Client: The target is a bacterial IrrE N-terminal-like domain-containing protein: MTKAQKRARQVLRKYNLTTAPTDLKIIIDGEELILDEWSFHGRVKEVYLGDSIGVDRNEDPKKKRELIAHALGHHFLHTGNHLYFERHDQFTTFKQEHEAQCFAAELLLPRAELKKVKHLTTKEIASFFSVPEDFTQFGMDVVLKGGLCH
The starting minibinder is: MEESEEEKKRKRMLRLLMYVLEVLKSELEEALELKDANDPKIQEYIQEIEKDIESVEKDIREILEQ

The two are predicted to dock like this:
């Protein structure tokens, strides 16, 4: 089990978050973070700096949960500030972004709850946890198989 | 005089947007210094960064006009 997975499970225990969907507000408030919704222009969808998280007000609610959980990954793994763009081509991939996404998977798809529904379709699982469908496929591989996070 | 919650929110958002702008300008500078700057893929990347900068600058201006 990776550092990111261990940390996400510690957070769920710290805040006694045992049911789906994970209540991110409890974590935000408990960590003394400030979440603001804003109508960004262009491709910026989420920004994390210091104790502040800004997310695009017009973004899909399920995607907002993924973005917020990813930002919490940077917070709990101490990997620094974070900026998310819709479809940004990068010349290099940072290990820290992958670790933050693995943290988000464990946080939003708690293993105990995911096991109860693992036989359902990806779409049904995504709906159960209120997260995007593509994130759900990644998250199932992380939480149930453990192979993608090193 | 105490700041309203809306003023505090505007200041937080301005700080976040200035950070975004700083990152984008740094990325633009690095892209412009690439040996293969004439590569069509690199030129497309530069144009995308320039559009992102314009969008962020618009957001900043809107906050400052409030």
């Amino acid at each position: 089990m990776t550092k990111a997975q261990k940390r996400a499970r510690q957070v769920l225990r710290k805040y006694n978050l045992t049911t789906a969907p994970t209540d991110l507000k409890i974590i935000i408030d408990g960590e003394e973070l400030i979440l603001d919704e804003w109508s960004f222009h262009g491709r910026v969808k989420e920004v994390y700096l210091g104790d502040s998280i800004g997310v695009d007000r017009n973004e899909d609610p399920k995607k907002k949960r993924e973005l917020i959980a990813h930002a919490l990954g940077h917070h709990f793994l101490h990997t620094g500030n974070h900026l998310y763009f819709e479809r940004h081509d990068q010349f290099t991939t940072f290990k820290q972004e992958h670790e933050a996404q693995c943290f988000a998977a464990e946080l939003l798809l708690p293993r105990a709850e995911l096991k109860k529904v693992k036989h359902l379709t990806t779409k049904e699982i995504a709906s159960f946890f209120s997260v995007p469908e593509d994130f759900t496929q990644f998250g199932m591989d992380v939480v149930l198989k453990g192979g993608l996070c090193h | 005089m105490e700041e309203s919650e809306e003023e505090k929110k505007r200041k937080r958002m301005l700080r976040l947007l200035m950070y975004v702008l700083e990152v984008l300008k740094s990325e633009l500078e690095e892209a412009l210094e690439l040996k293969d700057a004439n590569d069509p893929k690199i030129q497309e990347y530069i144009q995308e960064i320039e559009k992102d900068i314009e969008s962020v600058e618009k957001d900043i201006r809107e906050i400052l006009e409030q």
Where do they meet?

Consultant: The binder's helix 1 lies against target strands bearing Ile34, Asp36, Trp38, Val47 and Leu49. Helix 2 faces the target loop holding Phe40, His41 and Arg43. All structures and binding outcomes here are predictions, with no measurements behind them.

Client: The starting design is our template, and I'll always name binder residues first, then their target partners. Arg12 touches Ile34 and forms a salt bridge with Asp36; Ile63 touches Trp38. What do Arg12→Met and Ile63→Leu do?

Consultant: The modelled interface deteriorates, with no reliable placement of the binder. Methionine cannot pair with the target's Asp36, a likelier cause than the conservative leucine substitution.

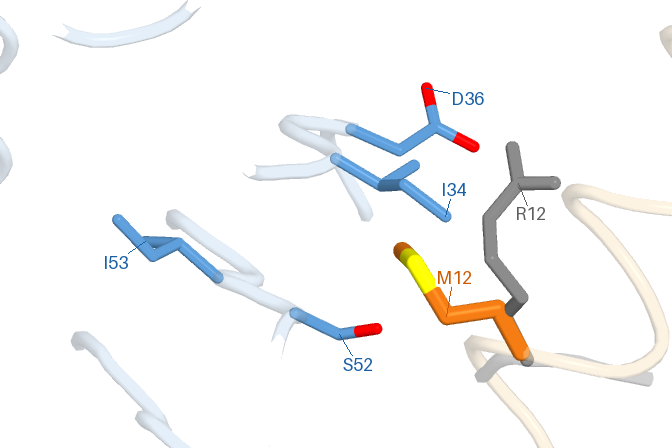
Arg12→Met near target Ile34 and Asp36, with the old side chain gray, the new one orange and target residues blue. Each close-up shows one of several predicted models, with close polar atoms joined by dashes; the text goes by what most predictions agree on, which may be fewer bonds.

Client: Leu16 rests against Val47, Leu49 and Ser52. What about Leu16→Met, together with Ile63→Leu?

Consultant: This variant is expected to be a stronger binder and becomes the template. Met16 keeps target Val47 and Leu49 and trades Ser52 for Gly54, while Leu63 stays on Trp38. Flexible methionine may fit the strand surface better. Leu63 appears tolerable, which points to losing Arg12 as the earlier problem.

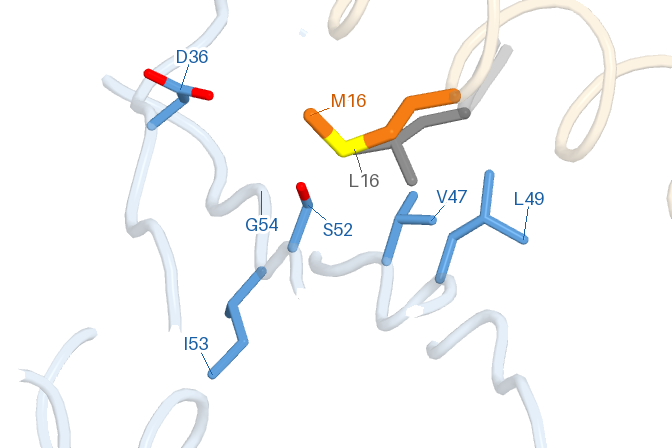
Leu16→Met beside target Val47, Leu49, Ser52 and Gly54.

Client: Arg15 only grazes Leu49. Suppose Arg15→Leu accompanies Arg12→Thr at the Asp36 salt bridge?

Consultant: A much weaker binder is expected, and its position is uncertain. Short, neutral threonine cannot replace the salt bridge, and any hydrophobic benefit from Leu15 apparently doesn't compensate.

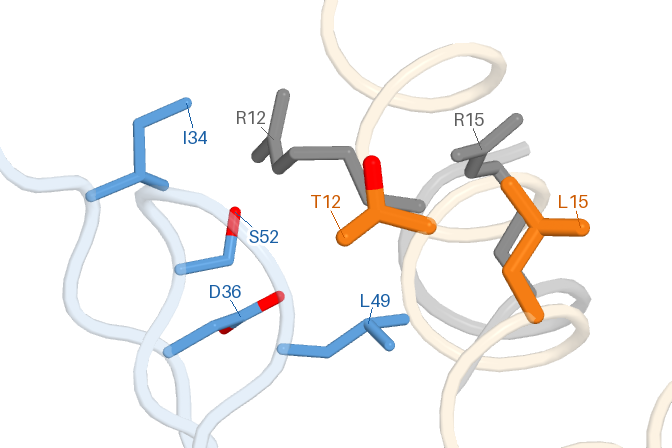
Arg12→Thr and Arg15→Leu near target Ile34, Asp36 and Leu49.

Client: Lys9 touches Asp36, close to positively charged Arg57, and Leu17 contacts Trp38 and Phe40. How do Lys9→Arg and Leu17→Ile fare?

Consultant: The modelled interface deteriorates. Arg9 gains a salt bridge to target Asp36 and a hydrogen bond to Glu37's backbone, but remains near Arg57. Ile17 keeps Trp38 and loses Phe40. Lingering repulsion or lost packing may outweigh the new bonds.

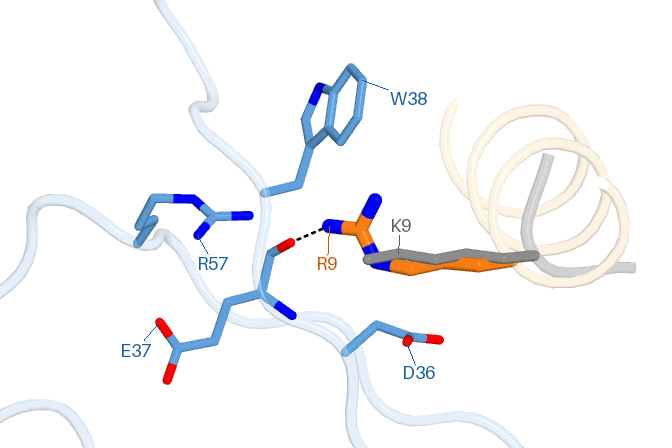
Lys9→Arg with target Asp36, Glu37, Trp38 and Arg57.

Client: And Arg12→Trp with Arg15→Leu, replacing the Asp36 salt bridge and the slight Leu49 contact?

Consultant: The modelled interface deteriorates sharply, leaving no dependable arrangement. Tryptophan offers bulk but no positive charge, so size seems no substitute for pairing with the target's aspartate.

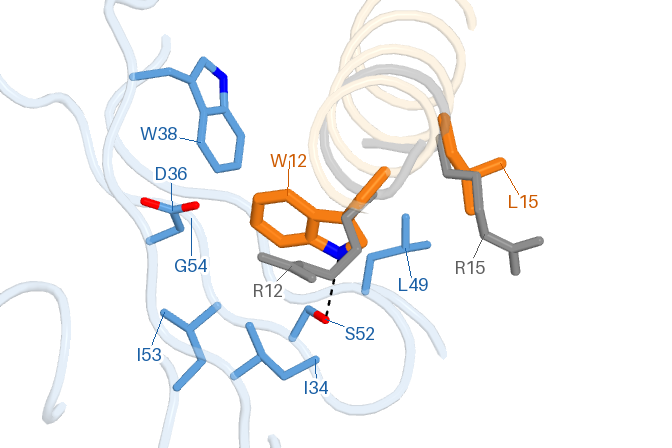
Arg12→Trp and Arg15→Leu near target Ile34, Asp36 and Leu49.

Client: Tyr19 touches Val47 and Leu49 and hydrogen-bonds to the backbone of Asn81 and His82. Val20 meets Val44, Val47 and Leu83. What follows from Tyr19→Phe and Val20→Glu?

Consultant: The variant is expected to be a far weaker binder, with no trustworthy pose. Phenylalanine lacks the hydrogen-bonding hydroxyl, and glutamate brings charge into a hydrophobic patch. I suspect the latter, but their effects aren't separated.

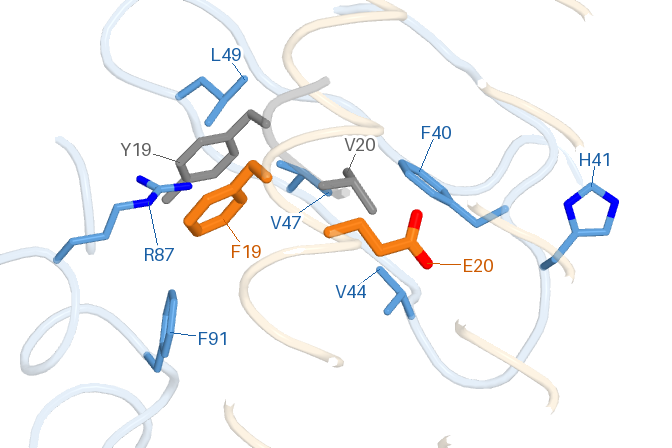
Tyr19→Phe and Val20→Glu near target Val44, Val47 and Leu49.

Client: Lys9 sits by Asp36 and Arg57, and Leu24 contacts Val44 and Phe85. What of Lys9→Phe with Leu24→Lys?

Consultant: The modelled interface improves, and both enter the template. Phe9 lies against target Asp36 and Trp38, plausibly adding aromatic packing while removing repulsion from Arg57. Lys24 loses its hydrophobic contacts and approaches the like-charged Arg43, so its own contacts don't explain the gain.

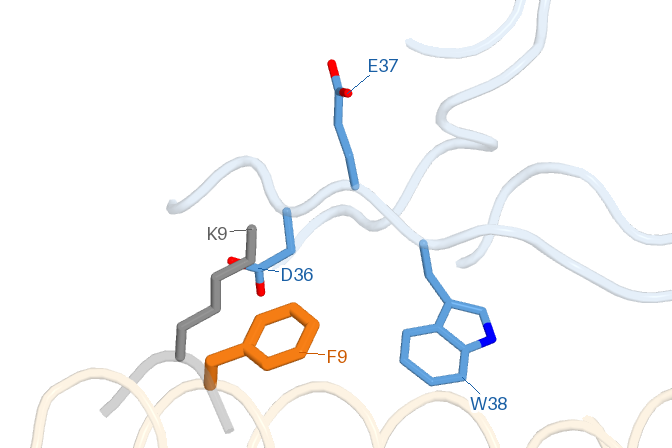
Lys9→Phe beside target Asp36, Glu37 and Trp38.

Client: Consider Phe9→Trp, Arg12→His, Glu30→Leu and Ser55→Gly. Phe9 touches Asp36 and Trp38, Arg12 pairs with Asp36, Glu30 skims Arg87 and His88, and Ser55 meets His41.

Consultant: Expect a much weaker binder, which cannot be placed with confidence. Mostly neutral histidine probably forfeits the salt bridge, and glycine may loosen helix 2, though any of these substitutions could contribute.

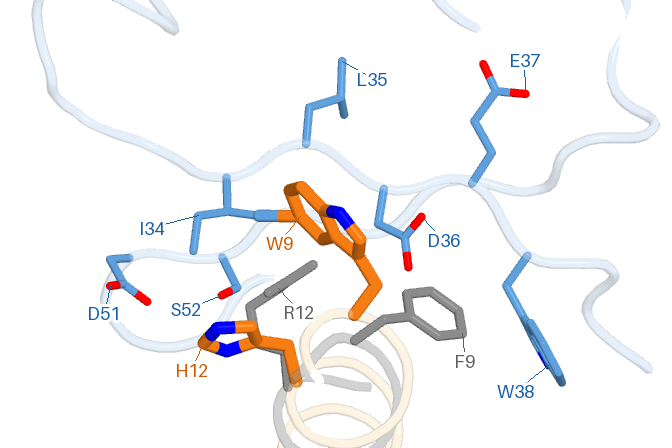
Phe9→Trp and Arg12→His near target Ile34, Asp36 and Trp38.

Client: How about Arg12→Phe, Tyr19→Leu, Glu62→Leu and Gln66→Arg? Arg12 holds Asp36, Tyr19 touches Leu49, Glu62 hydrogen-bonds to His41, and both Glu62 and Gln66 contact Trp38.

Consultant: The modelled interface deteriorates greatly, and the binding geometry is unclear. Phe12 and Leu62 cannot make their predecessors' polar bonds, so the binder may lose anchors on both helices.

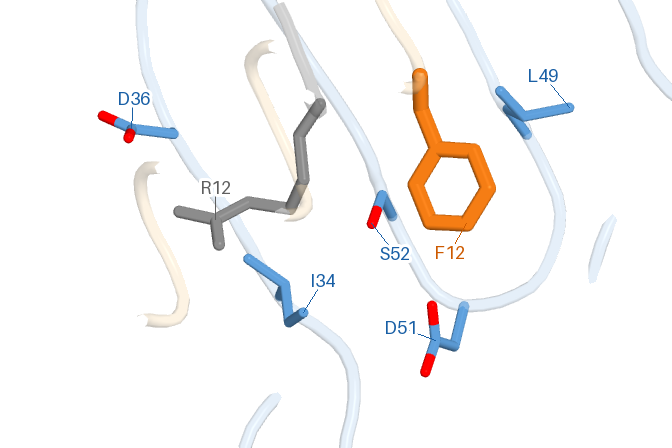
Arg12→Phe near target Ile34, Asp36 and Leu49.

Client: Leu63 lies on Trp38. What if Leu63→Lys joins Arg12→Trp at the Ile34 and Asp36 site?

Consultant: This is expected to be a far weaker binder, in a shifted pose. Trp12 touches target Ile34, Asp36, Glu37 and Gly54, and Lys63 still reaches Trp38, but binder Val20 leaves Val47. Broader contact at position 12 apparently fails to replace the charge pair.

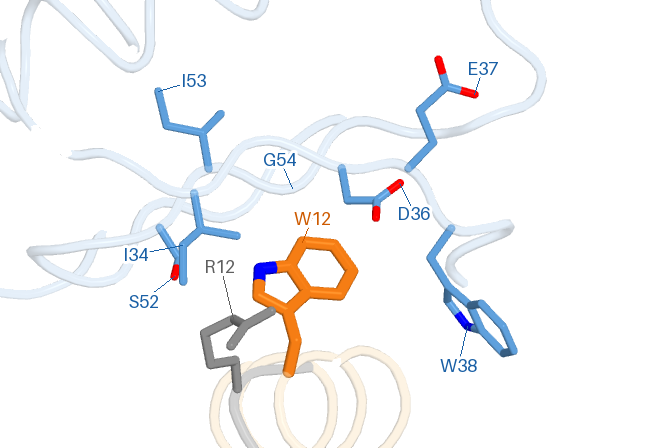
Arg12→Trp among target Ile34, Asp36, Glu37 and Gly54.

Client: Take Arg15→Lys, Glu44→Lys, Ser55→Asp and Asp59→Thr. Arg15 touches Leu49, Glu44 has no steady partner, and Ser55 meets His41. Asp59 contacts Phe40 and His41, hydrogen-bonding to Trp38 and the His41 backbone.

Consultant: The modelled interface improves, so the template takes them all. Asp55 touches target His41 and Gly42. Thr59 keeps Phe40 and the backbone bond but loses the Trp38 bond. Lys15 only brushes Leu49, and Lys44 has no steady contact either. Threonine's methyl may suit Phe40 better than a carboxylate does, but no substitution can be credited alone.

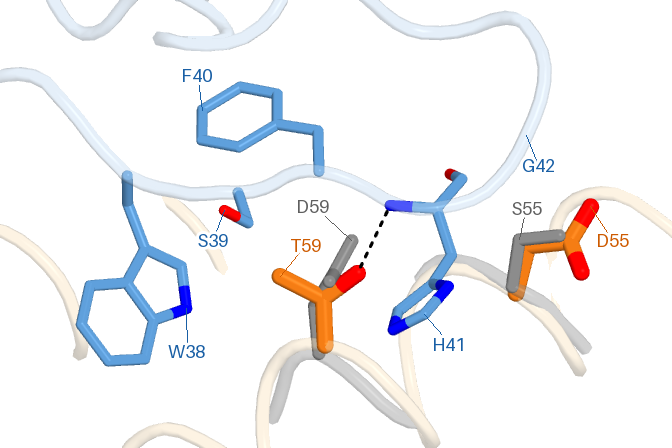
Asp59→Thr and Ser55→Asp by target Phe40, His41 and Gly42.

Client: What about Phe9→Lys, Tyr19→Trp, Tyr45→Ile and Glu62→His? Phe9 touches Asp36 and Trp38, and Tyr45 meets Gln90. Tyr19 contacts Val47, Leu49 and Leu83 and bonds to Asn81's backbone; Glu62 bonds to His41.

Consultant: A much weaker binder is expected. Lys9 restores the like charge near target Arg57, Trp19 loses Val47 and the Asn81 bond, Ile45 loses steady contact, and His62 hardly reaches His41. These setbacks probably add up.

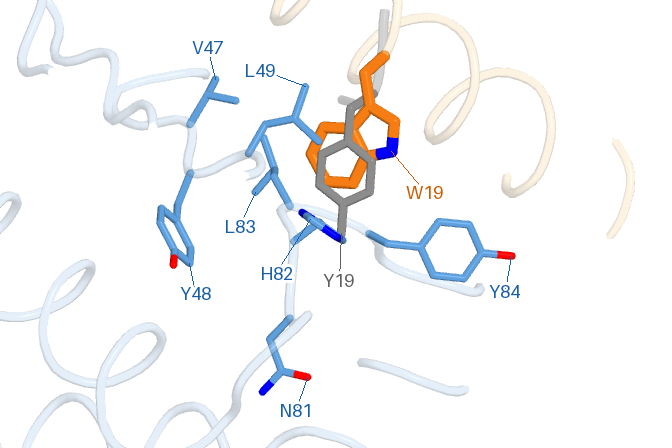
Tyr19→Trp near target Val47, Leu49, His82 and Leu83.

Client: Lys24 touches Phe85 near Arg43. How does Lys24→Leu do with Tyr19→Trp, at that Val47, Leu49 and Asn81 site?

Consultant: The modelled interface deteriorates markedly. Leu24 touches target Phe85 and Phe91, while Trp19 keeps tyrosine's neighbours and adds His82 but lacks the Asn81 hydrogen bond. Both tryptophan variants at position 19 fare badly, suggesting excess bulk, although neither isolates it.

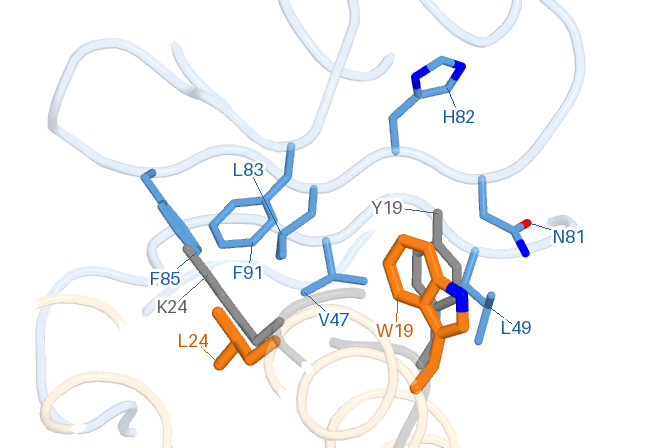
Tyr19→Trp and Lys24→Leu near target Leu49, Asn81, Phe85 and Phe91.

Client: And Tyr19→Asn at the same site, plus Leu63→Phe against Trp38?

Consultant: The modelled interface is essentially unchanged, and the template stays. Asn19 retains only target Leu49, and Phe63 keeps Trp38. Tyrosine's ring and hydrogen bond may be dispensable, unless Phe63 offsets their loss.

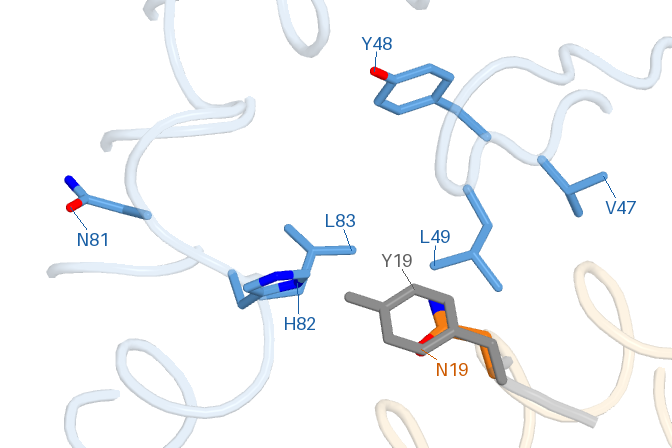
Tyr19→Asn near target Val47, Leu49 and Asn81.

Client: Lys15 grazes Leu49 and Tyr45 touches Gln90. What comes of Lys15→Gln and Tyr45→Phe?

Consultant: Predicted binding is about the same, so neither is kept. Gln15 still grazes target Leu49, and Phe45 has no steady partner. Both positions seem peripheral.

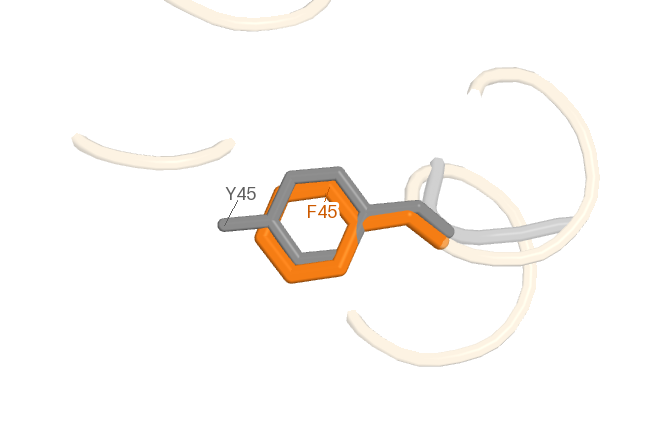
Tyr45→Phe, with the old binder laid onto the new pose and no target residue close enough to draw.

Client: Now Arg12→Lys, Lys15→Ala, Glu27→Pro and Glu48→Gln. Arg12 pairs with Asp36, Lys15 skims Leu49, Glu27 skims Gln90, and Glu48 forms salt bridges with Arg43 and Arg87.

Consultant: The variant is expected to be a far weaker binder, without a credible pose. Proline may disrupt helix 1, and glutamine cannot form salt bridges. Lys12 keeps its charge but may lack arginine's reach; this combination cannot settle that.

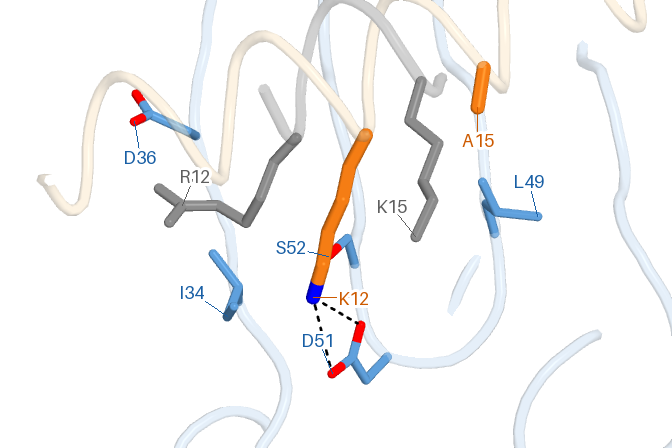
Arg12→Lys and Lys15→Ala near target Ile34, Asp36 and Leu49.

Client: Glu27 brushes Gln90, Glu30 has no steady partner, and Glu62 hydrogen-bonds to His41. What do Glu27→Met, Glu30→Tyr and Glu62→Asp bring?

Consultant: A stronger binder is expected, and it becomes the template. Met27 contacts target His88 and Thr93, Tyr30 lies against Asp89, and Asp62 preserves the His41 bond. Binder Val23 and Ser26 also reach His88. Replacing the helix 1 glutamates plausibly extends the interface and removes negative charge near Asp89.

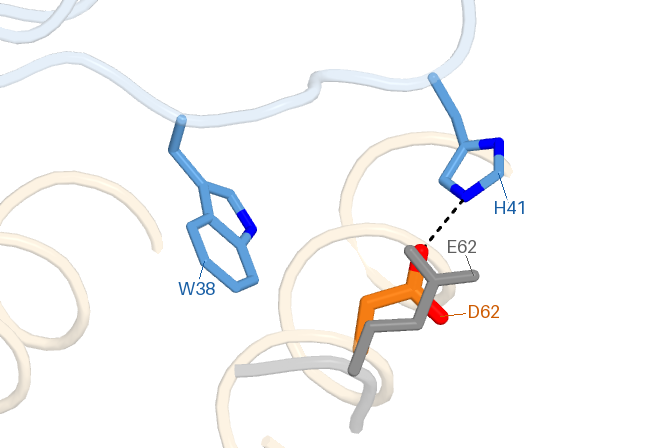
Glu62→Asp near target Trp38 and His41.

Client: Val23 touches His88, and Glu48 pairs with Arg43. What happens with Val23→Ala and Glu48→Phe?

Consultant: The modelled interface holds roughly level, and the template stands. Ala23 scarcely reaches target His88, while Phe48 lies against Arg43. An aromatic ring against arginine may make up for the salt bridge.

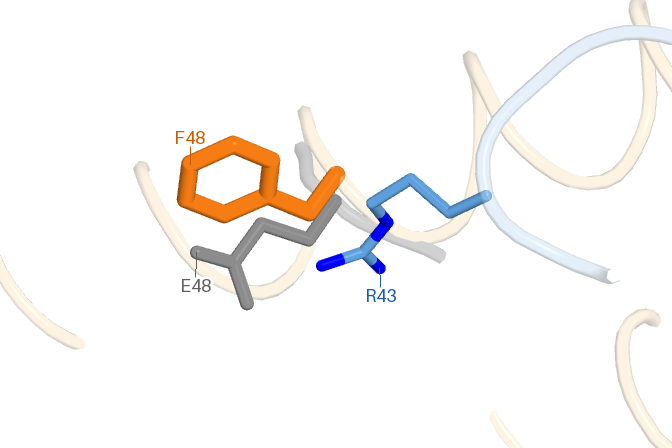
Glu48→Phe beside target Arg43.

Client: Which design is best overall?

Consultant: The template completed by Met27, Tyr30 and Asp62. Its interface is confidently modelled, and it is expected to be a far stronger binder than the starting design: MEESEEEKFRKRMLKMLMYVLEVKKSMLEYALELKDANDPKIQKYIQEIEKDIEDVEKTIRDLLEQ

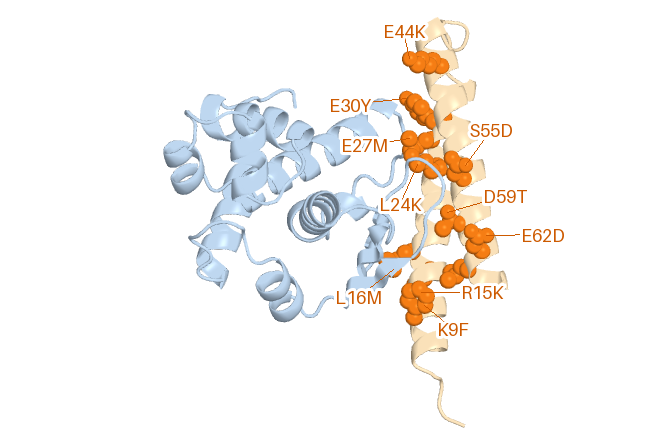
The whole final complex, with the target pale blue, the binder pale orange and side chains that differ from the start as orange spheres.

Client: So what does this target want from a binder?

Consultant: The predictions most consistently favor Arg12, paired with target Asp36. Every variant replacing it fares worse, though each has other substitutions too. Around it, they favor hydrophobic side chains: Phe9, Met13 and Leu63 against target Trp38, and Met16 and Val20 against Val47. Further along, Met27 and Tyr30 cover the target's His88, Asp89 and Thr93.

On helix 2, they favor compact polar residues, Asp55, Thr59 and Asp62, around target His41, and acidic Glu48 and Asp52 facing Arg43. Binder positions 15, 23, 45 and 48 seem to allow some variation.

They argue against losing Arg12 and, more tentatively, against positive charge at position 9, tryptophan at 19, glutamate at 20, and proline or glycine within the helices.